# Designing a minibinder for an acyl carrier protein

The target was an acyl carrier protein from Actinomycetes, one of a family of small proteins that ferry growing acyl chains between enzymes.

Target sequence: MSTPWEDRFERVLRPHLVHLDEGSGIPADRRLIELGLDSLSVVNLLMDLEDEYGIGFPDDQLNAETFATAGRLWTVLSELRV

Starting binder, 71 residues: SMTVMEIVRRLLELFKEAAEEDDFEVMRETWDLLDYIYEKEGLGGNEEAREIYKELFIIFREVLKEKRAQQ

Predicted structure:
Amino acid sequence: MSTPWEDRFERVLRPHLVHLDEGSGIPADRRLIELGLDSLSVVNLLMDLEDEYGIGFPDDQLNAETFATAGRLWTVLSELRV
Amino acid sequence: SMTVMEIVRRLLELFKEAAEEDDFEVMRETWDLLDYIYEKEGLGGNEEAREIYKELFIIFREVLKEKRAQQ
């Protein structure tokens, strides 16, 4: 199955998922914490996405739900780009 | 004795103190403990806890931005 996100997003996200087997697809609905995204990695991921896409996450999106899954994160990021 | 929210508020203050001193080890440990309490006590519906969680993001992001700028 194709993912809902572009390759650019996956390249930024994948290095933070230390429990994900190399070459495995990133499941959209899997809890990112189960894939190895910890508190430090969440903030680094936030900053990496902001740098990559030239956007800023608004304060009201700085919560556990935004970073719960790759699908949710991509949805939030996509709305900020428009 | 201290309530859960009094503990959470005190941890935020310790986090802020660690941030002022660039003490990443204490910042990370404090956040991880807040994470544990947040899940254990079901604080996702507590507005004050959600605001505190947001503040952790803001502060840690600022500290890391400064660190990255220094190389």

The target's site was largely helical. It combined nonpolar residues, including Leu40, Val43, Met47 and Leu62, with polar Ser39 and Asn44 and the acidic Asp38, Asp48, Glu50, Asp51 and Asp59. The binder faced it with its second and third helices.

All structures and binding outcomes here were predicted by computation, not measured in an experiment. Each candidate was built on and compared with the parent sequence, the best design up to that point.

## 1. p.Lys54Arg

Computed binding held steady with p.Lys54Arg, in the binder's third helix. Lysine had rested against target Asp59; arginine kept that contact and the positive charge, adding a hydrogen bond to the Asp59 backbone. The extra bond brought no evident advantage, and lysine stayed.

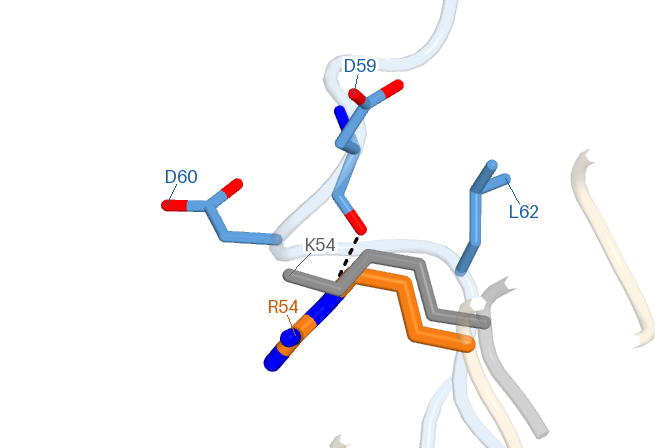
The p.Lys54Arg replacement, with the old side chain gray, the new one orange and target Asp59, Asp60 and Leu62 blue. Only one of the repeated predictions is pictured each time, with dashes for its possible hydrogen bonds; the description keeps to bonds found in a majority of the models.

## 2. p.Leu64Trp and p.Arg68Tyr

Together, p.Leu64Trp and p.Arg68Tyr, both in the third helix, ranked worse and were dropped. Tryptophan still touched target Leu40 and Val43, but traded contact with Met47 for a hydrogen bond to Asn44. Tyrosine retained target Met47 while losing arginine's hydrogen bond to Asn44 and salt bridges with Asp48 and Asp51. Those lost charge pairs were a plausible cause, though the two effects could not be separated.

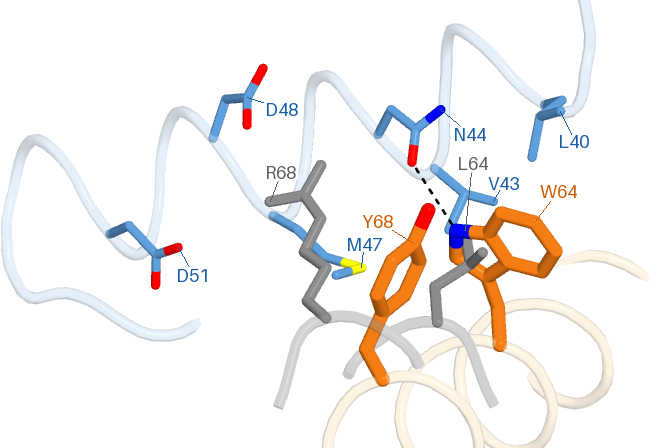
Binder p.Leu64Trp and p.Arg68Tyr with target Leu40, Val43, Asn44, Met47, Asp48 and Asp51.

## 3. p.Phe60Trp and p.Arg68Leu

Predicted affinity fell with p.Phe60Trp and p.Arg68Leu, so neither was kept. The larger ring at third-helix position 60 met the same target residues, Leu40 and Val43. Leucine only grazed target Met47 and could supply none of arginine's polar bonds, which probably contributed.

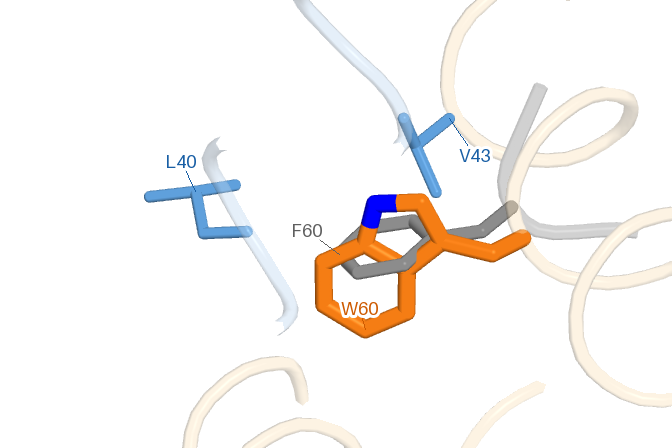
Binder p.Phe60Trp beside target Leu40 and Val43.

## 4. p.Arg28Lys and p.Lys65Arg

The pair p.Arg28Lys and p.Lys65Arg gave a predicted gain. On the binder's second helix, Arg28 had only brushed target Ser39, whereas lysine formed a salt bridge with Asp38 and leaned on Leu40. On the third helix, Arg65 preserved the contact with target Met47 and added a salt bridge with Glu50. Either new charge pair may have helped, and both replacements entered the parent sequence.

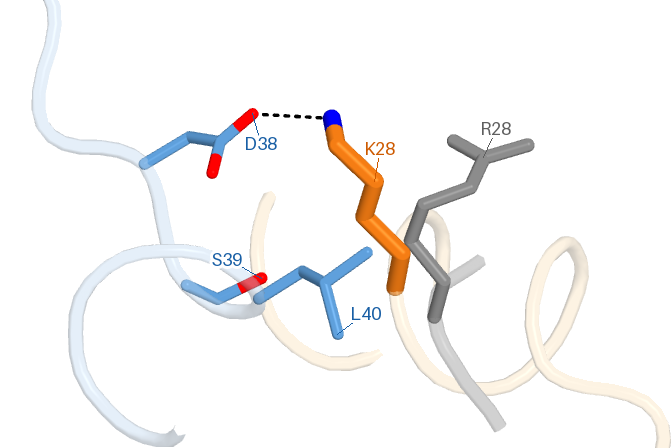
Binder p.Arg28Lys near target Asp38, Ser39 and Leu40.

## 5. p.Asp32Asn and p.Arg68His

Combining p.Asp32Asn with p.Arg68His was predicted to diminish binding. Asparagine, in the second helix, maintained the hydrogen bond to target Ser39. Histidine, shorter than arginine and usually neutral, touched target Met47 but lost Asn44, Asp48 and Asp51. Elsewhere, binder Arg50 paired with target Glu65, while binder Lys28 and Leu64 parted from target Asp38 and Leu40, respectively. The candidate was set aside.

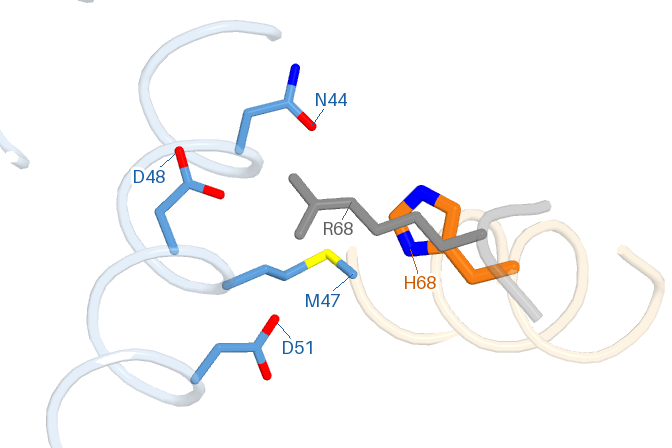
Binder p.Arg68His with target Asn44, Met47, Asp48 and Asp51.

## 6. p.Lys54Phe

A large predicted loss followed p.Lys54Phe, and lysine was retained. Phenylalanine kept the contact with target Asp59 and even reached Leu62. Since arginine had been tolerated here, the position seemed to favor a flexible, positive side chain beside the target's acid over a nonpolar ring.

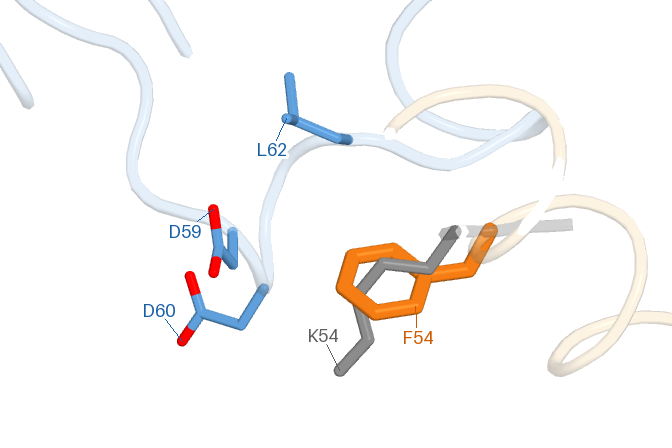
Binder p.Lys54Phe beside target Asp59, Asp60 and Leu62.

## 7. p.Phe57Tyr

The third-helix replacement p.Phe57Tyr ranked about level with the parent sequence. Tyrosine preserved contacts with target Val42, Leu62, Asn63 and Phe67 but lost Val43, and binder Tyr53 lost target Ala64. This mostly nonpolar patch apparently accepted either ring, and phenylalanine remained.

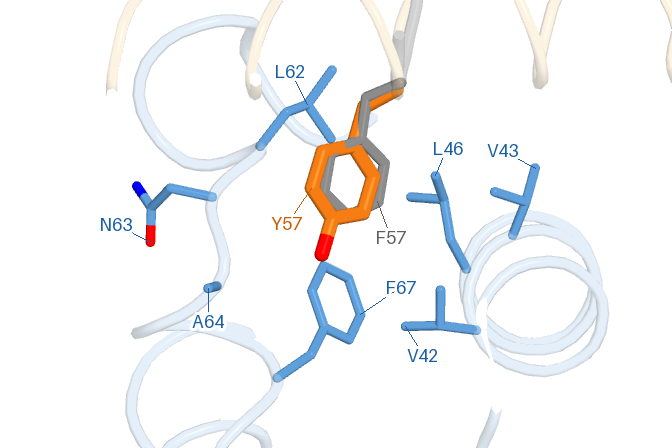
Binder p.Phe57Tyr among target Val42, Val43, Leu46, Leu62, Asn63, Ala64 and Phe67.

## 8. p.Arg68Phe

On its own, p.Arg68Phe sent computed binding down and was rejected. The ring lay against target Met47 but could not replace the bonds to Asn44, Asp48 and Asp51; binder Phe57 also lost target Val43. This candidate isolated position 68 and suggested that nonpolar contact was a poor substitute for arginine's polar network.

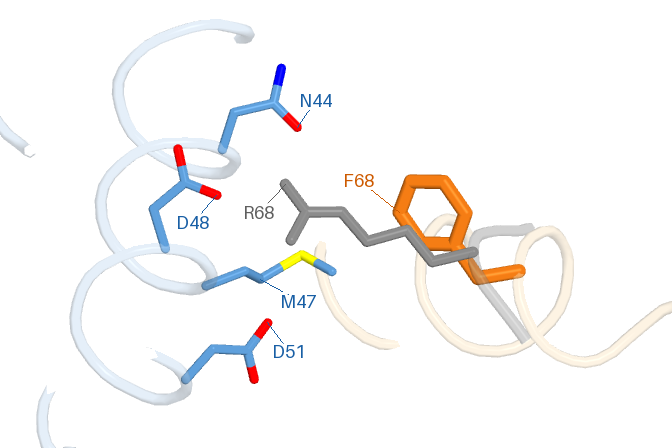
Binder p.Arg68Phe with target Asn44, Met47, Asp48 and Asp51.

## 9. p.Arg68Ser

With p.Arg68Ser, the design ranked worse. Serine held none of arginine's contacts, and binder Phe57 again lost target Val43. Losses with both small and bulky side chains pointed to a need for arginine's charge and reach, and it stayed.

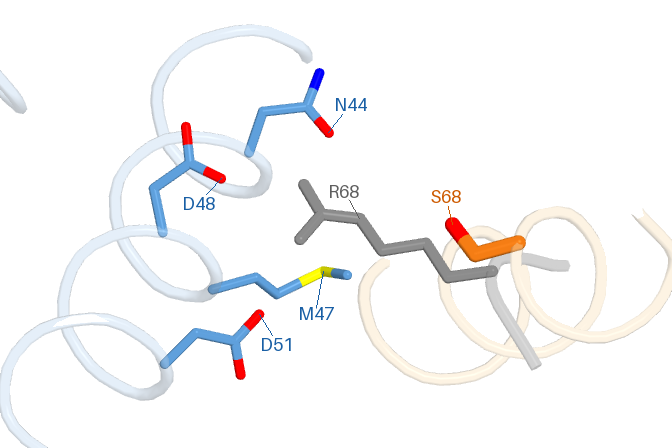
Binder p.Arg68Ser with target Asn44, Met47, Asp48 and Asp51.

## 10. p.Trp31Phe

Predicted affinity rose with p.Trp31Phe, in the second helix, and it was carried forward. Tryptophan had touched target Ser39 and Val43; phenylalanine touched only Ser39. However, binder Phe24 now reached target Leu40, and binder Asp32 gained a hydrogen bond to the target's Ser39 backbone. The smaller ring may have let its neighbors settle closer, although Asp32 also approached the like-charged target Asp38 and binder Phe57 lost target Asn63.

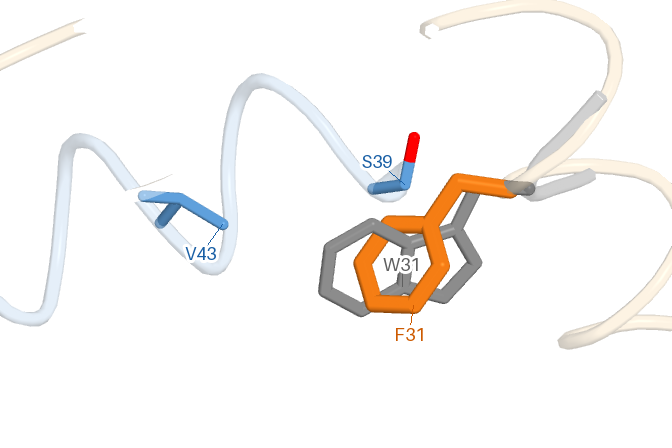
Binder p.Trp31Phe beside target Ser39 and Val43.

## 11. p.Asp35Leu

Computed binding went up sharply with p.Asp35Leu, which joined the parent sequence. This second-helix aspartate had only skimmed target Ile33, whereas leucine nestled against Asp38 and Ser39. Removing a negative charge near the target's Asp38 while adding packing was a likely explanation. Binder Glu39 and Tyr53 also picked up target Ile33 and Leu62, respectively, while binder Arg61 lost target Leu46 and its salt bridge with Glu50.

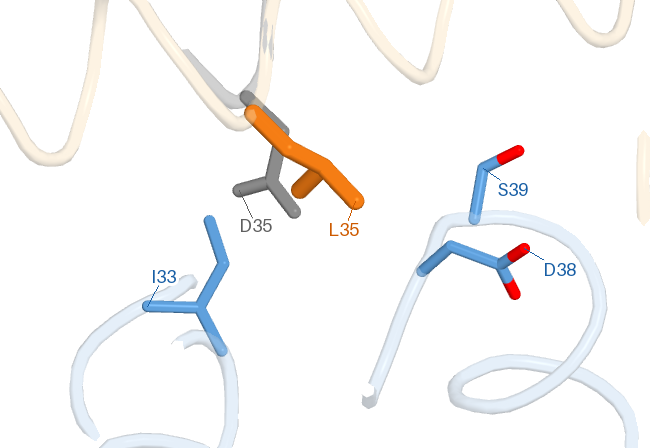
Binder p.Asp35Leu near target Ile33, Asp38 and Ser39.

## 12. p.Val26Ala and p.Leu34Phe

The second-helix pair p.Val26Ala and p.Leu34Phe was predicted to boost binding, and both were adopted. Neither position made lasting contact with the target before or after, so the contacts did not explain the gain, and neither replacement could be credited alone.

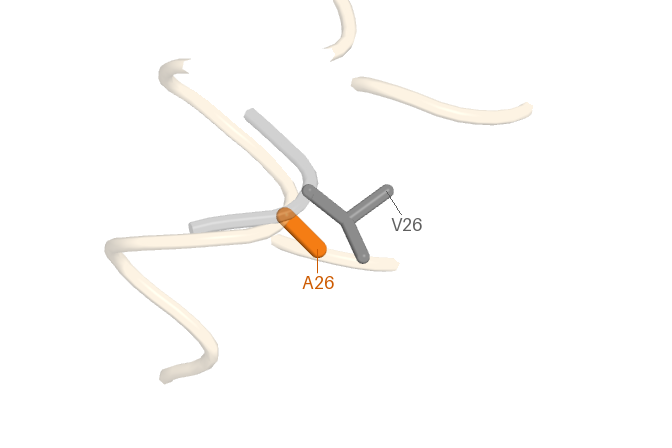
Binder p.Val26Ala, with no target residue close enough to draw.

## 13. p.Thr30Ala

Predicted affinity hardly moved with p.Thr30Ala, which was not kept. Neither side chain at this second-helix position engaged the target consistently, so removing the hydroxyl cost no interface bond.

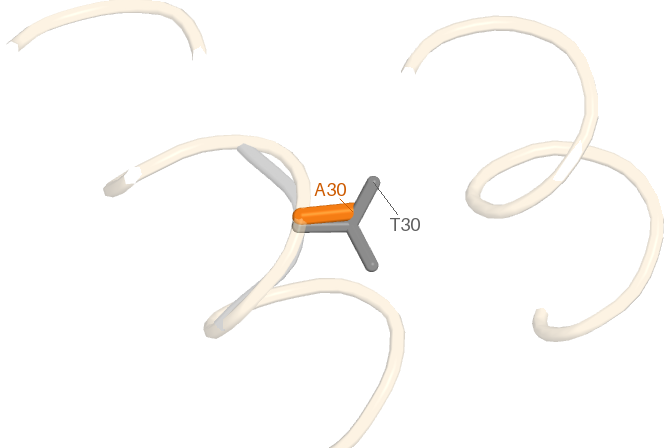
Binder p.Thr30Ala, with no target residue in drawing range.

## 14. p.Glu21Asn

In the first helix, p.Glu21Asn left computed binding essentially unchanged. It removed a negative charge, but neither residue had a stable partner on the target. Glutamate stayed.

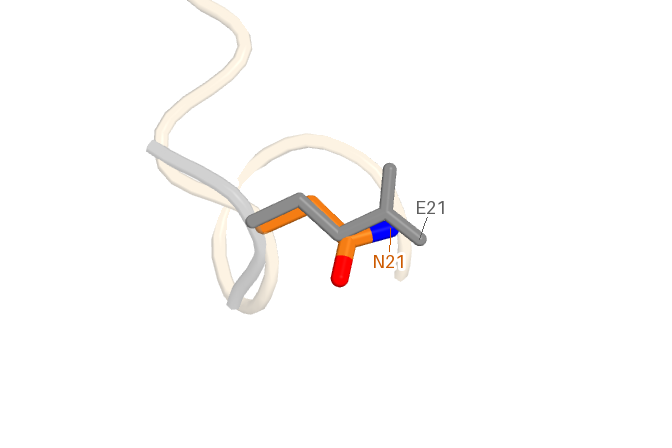
Binder p.Glu21Asn, too distant for target residues to appear.

## 15. p.Arg61Phe and p.Arg68Ile

Predicted affinity fell steeply with p.Arg61Phe and p.Arg68Ile, and both were discarded. In the parent sequence, third-helix Arg61 lay against target Val43 and Met47 and formed a salt bridge with Asp59. Phenylalanine kept the packing and added target Leu46 but lost the bridge, while isoleucine at 68 retained only Met47.

Binder Tyr53 and Lys54 also lost target Leu62 and Asp59, respectively, and binder Glu39 approached the like-charged target Glu34. Stripping two positive charges from an acidic site probably outweighed the added packing, though the share due to position 61 was unknown.

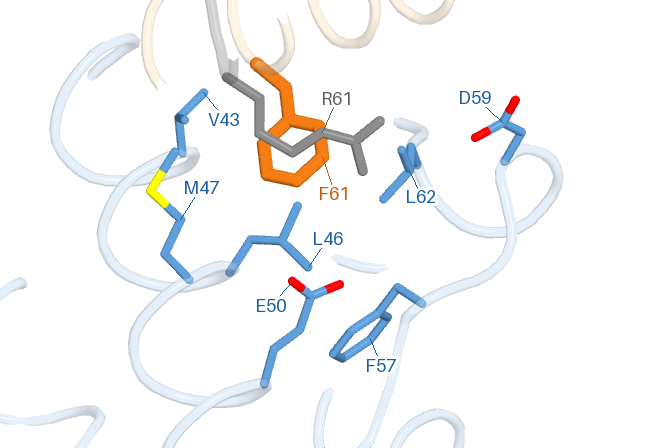
Binder p.Arg61Phe among target Val43, Leu46, Met47, Glu50, Phe57, Asp59 and Leu62.

## 16. p.Leu56Phe and p.Glu62Ala

The candidate carrying p.Leu56Phe and p.Glu62Ala ranked about the same and was passed over. Although both positions lay in the third helix next to interface residues, neither held a target contact before or after.

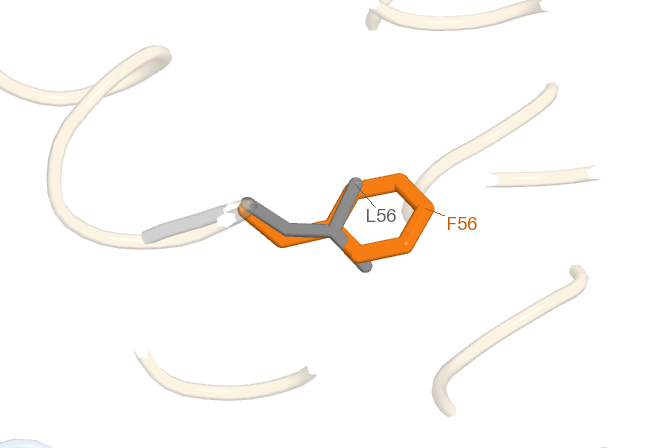
Binder p.Leu56Phe, with no target residue near enough to show.

## 17. p.Val4Pro

No appreciable predicted change came from p.Val4Pro, and valine remained. Neither residue had a persistent target contact. Proline often disrupts helices, but may have been tolerated so near the start of the first one.

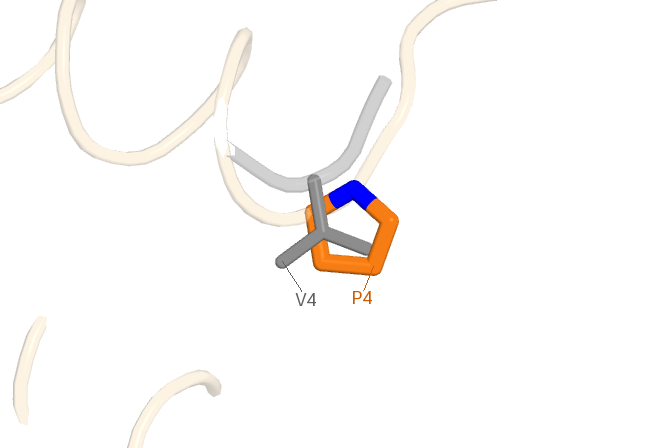
Binder p.Val4Pro, with no target residue in drawing range.

## 18. p.Asp23Ser

Computed binding stayed level with p.Asp23Ser, in a binder loop. Neither aspartate nor serine settled against the target, and the parent sequence stood.

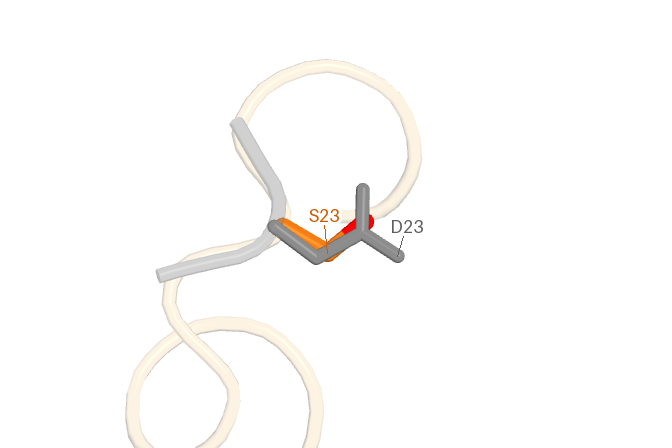
Binder p.Asp23Ser, too distant for target residues to appear.

## 19. p.Leu33Lys

The second-helix replacement p.Leu33Lys made little difference to predicted affinity and was not adopted. Like leucine, lysine found no lasting target partner, suggesting that positive charge needed suitable placement to help.

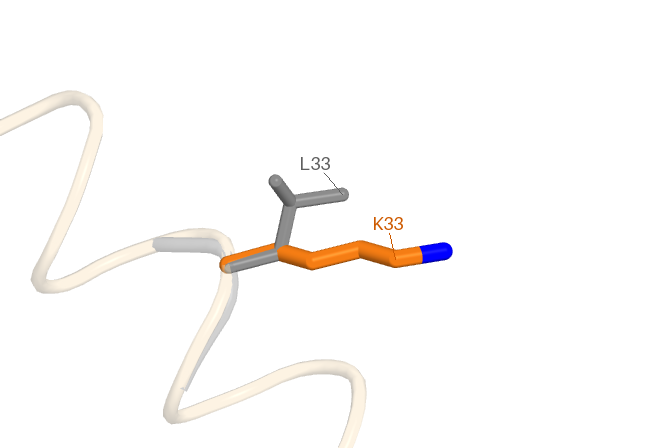
Binder p.Leu33Lys, with no target residue close enough to draw.

## The resulting design and its lessons

The best design carried p.Val26Ala, p.Arg28Lys, p.Trp31Phe, p.Leu34Phe, p.Asp35Leu and p.Lys65Arg. It ranked far better than the start, and its interface was predicted with confidence.

Final sequence: SMTVMEIVRRLLELFKEAAEEDDFEAMKETFDLFLYIYEKEGLGGNEEAREIYKELFIIFREVLREKRAQQ

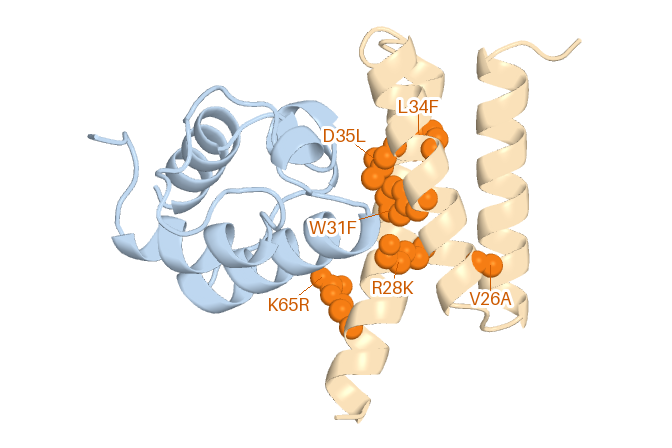
The final complex, with the target pale blue, the binder pale orange and side chains that differ from the start as orange spheres.

The predictions favored a nonpolar center on the third helix, where binder Phe57, Phe60 and Leu64 together covered target Leu40, Val42, Val43, Leu46, Met47, Leu62 and Phe67. On the second helix, they preferred phenylalanine to tryptophan at 31 and, strongly, leucine to aspartate at 35, both against target Ser39.

Around that center, they favored long, positive side chains near the target's acids: binder Lys28 by Asp38, Lys54 and Arg61 by Asp59, and Arg68 by Asp48 and Asp51. The evidence was firmest at 54 and 68, which were each varied alone. Binder Lys28 and Arg65 were supported only as a pair, and the latter's salt bridge was absent from the final model.

The changes to avoid, by these predictions, were phenylalanine at 54 and the loss of Arg68, since every candidate lacking it ranked worse. Replacements outside the interface were mostly neutral, apart from the unexplained joint benefit of binder Ala26 and Phe34.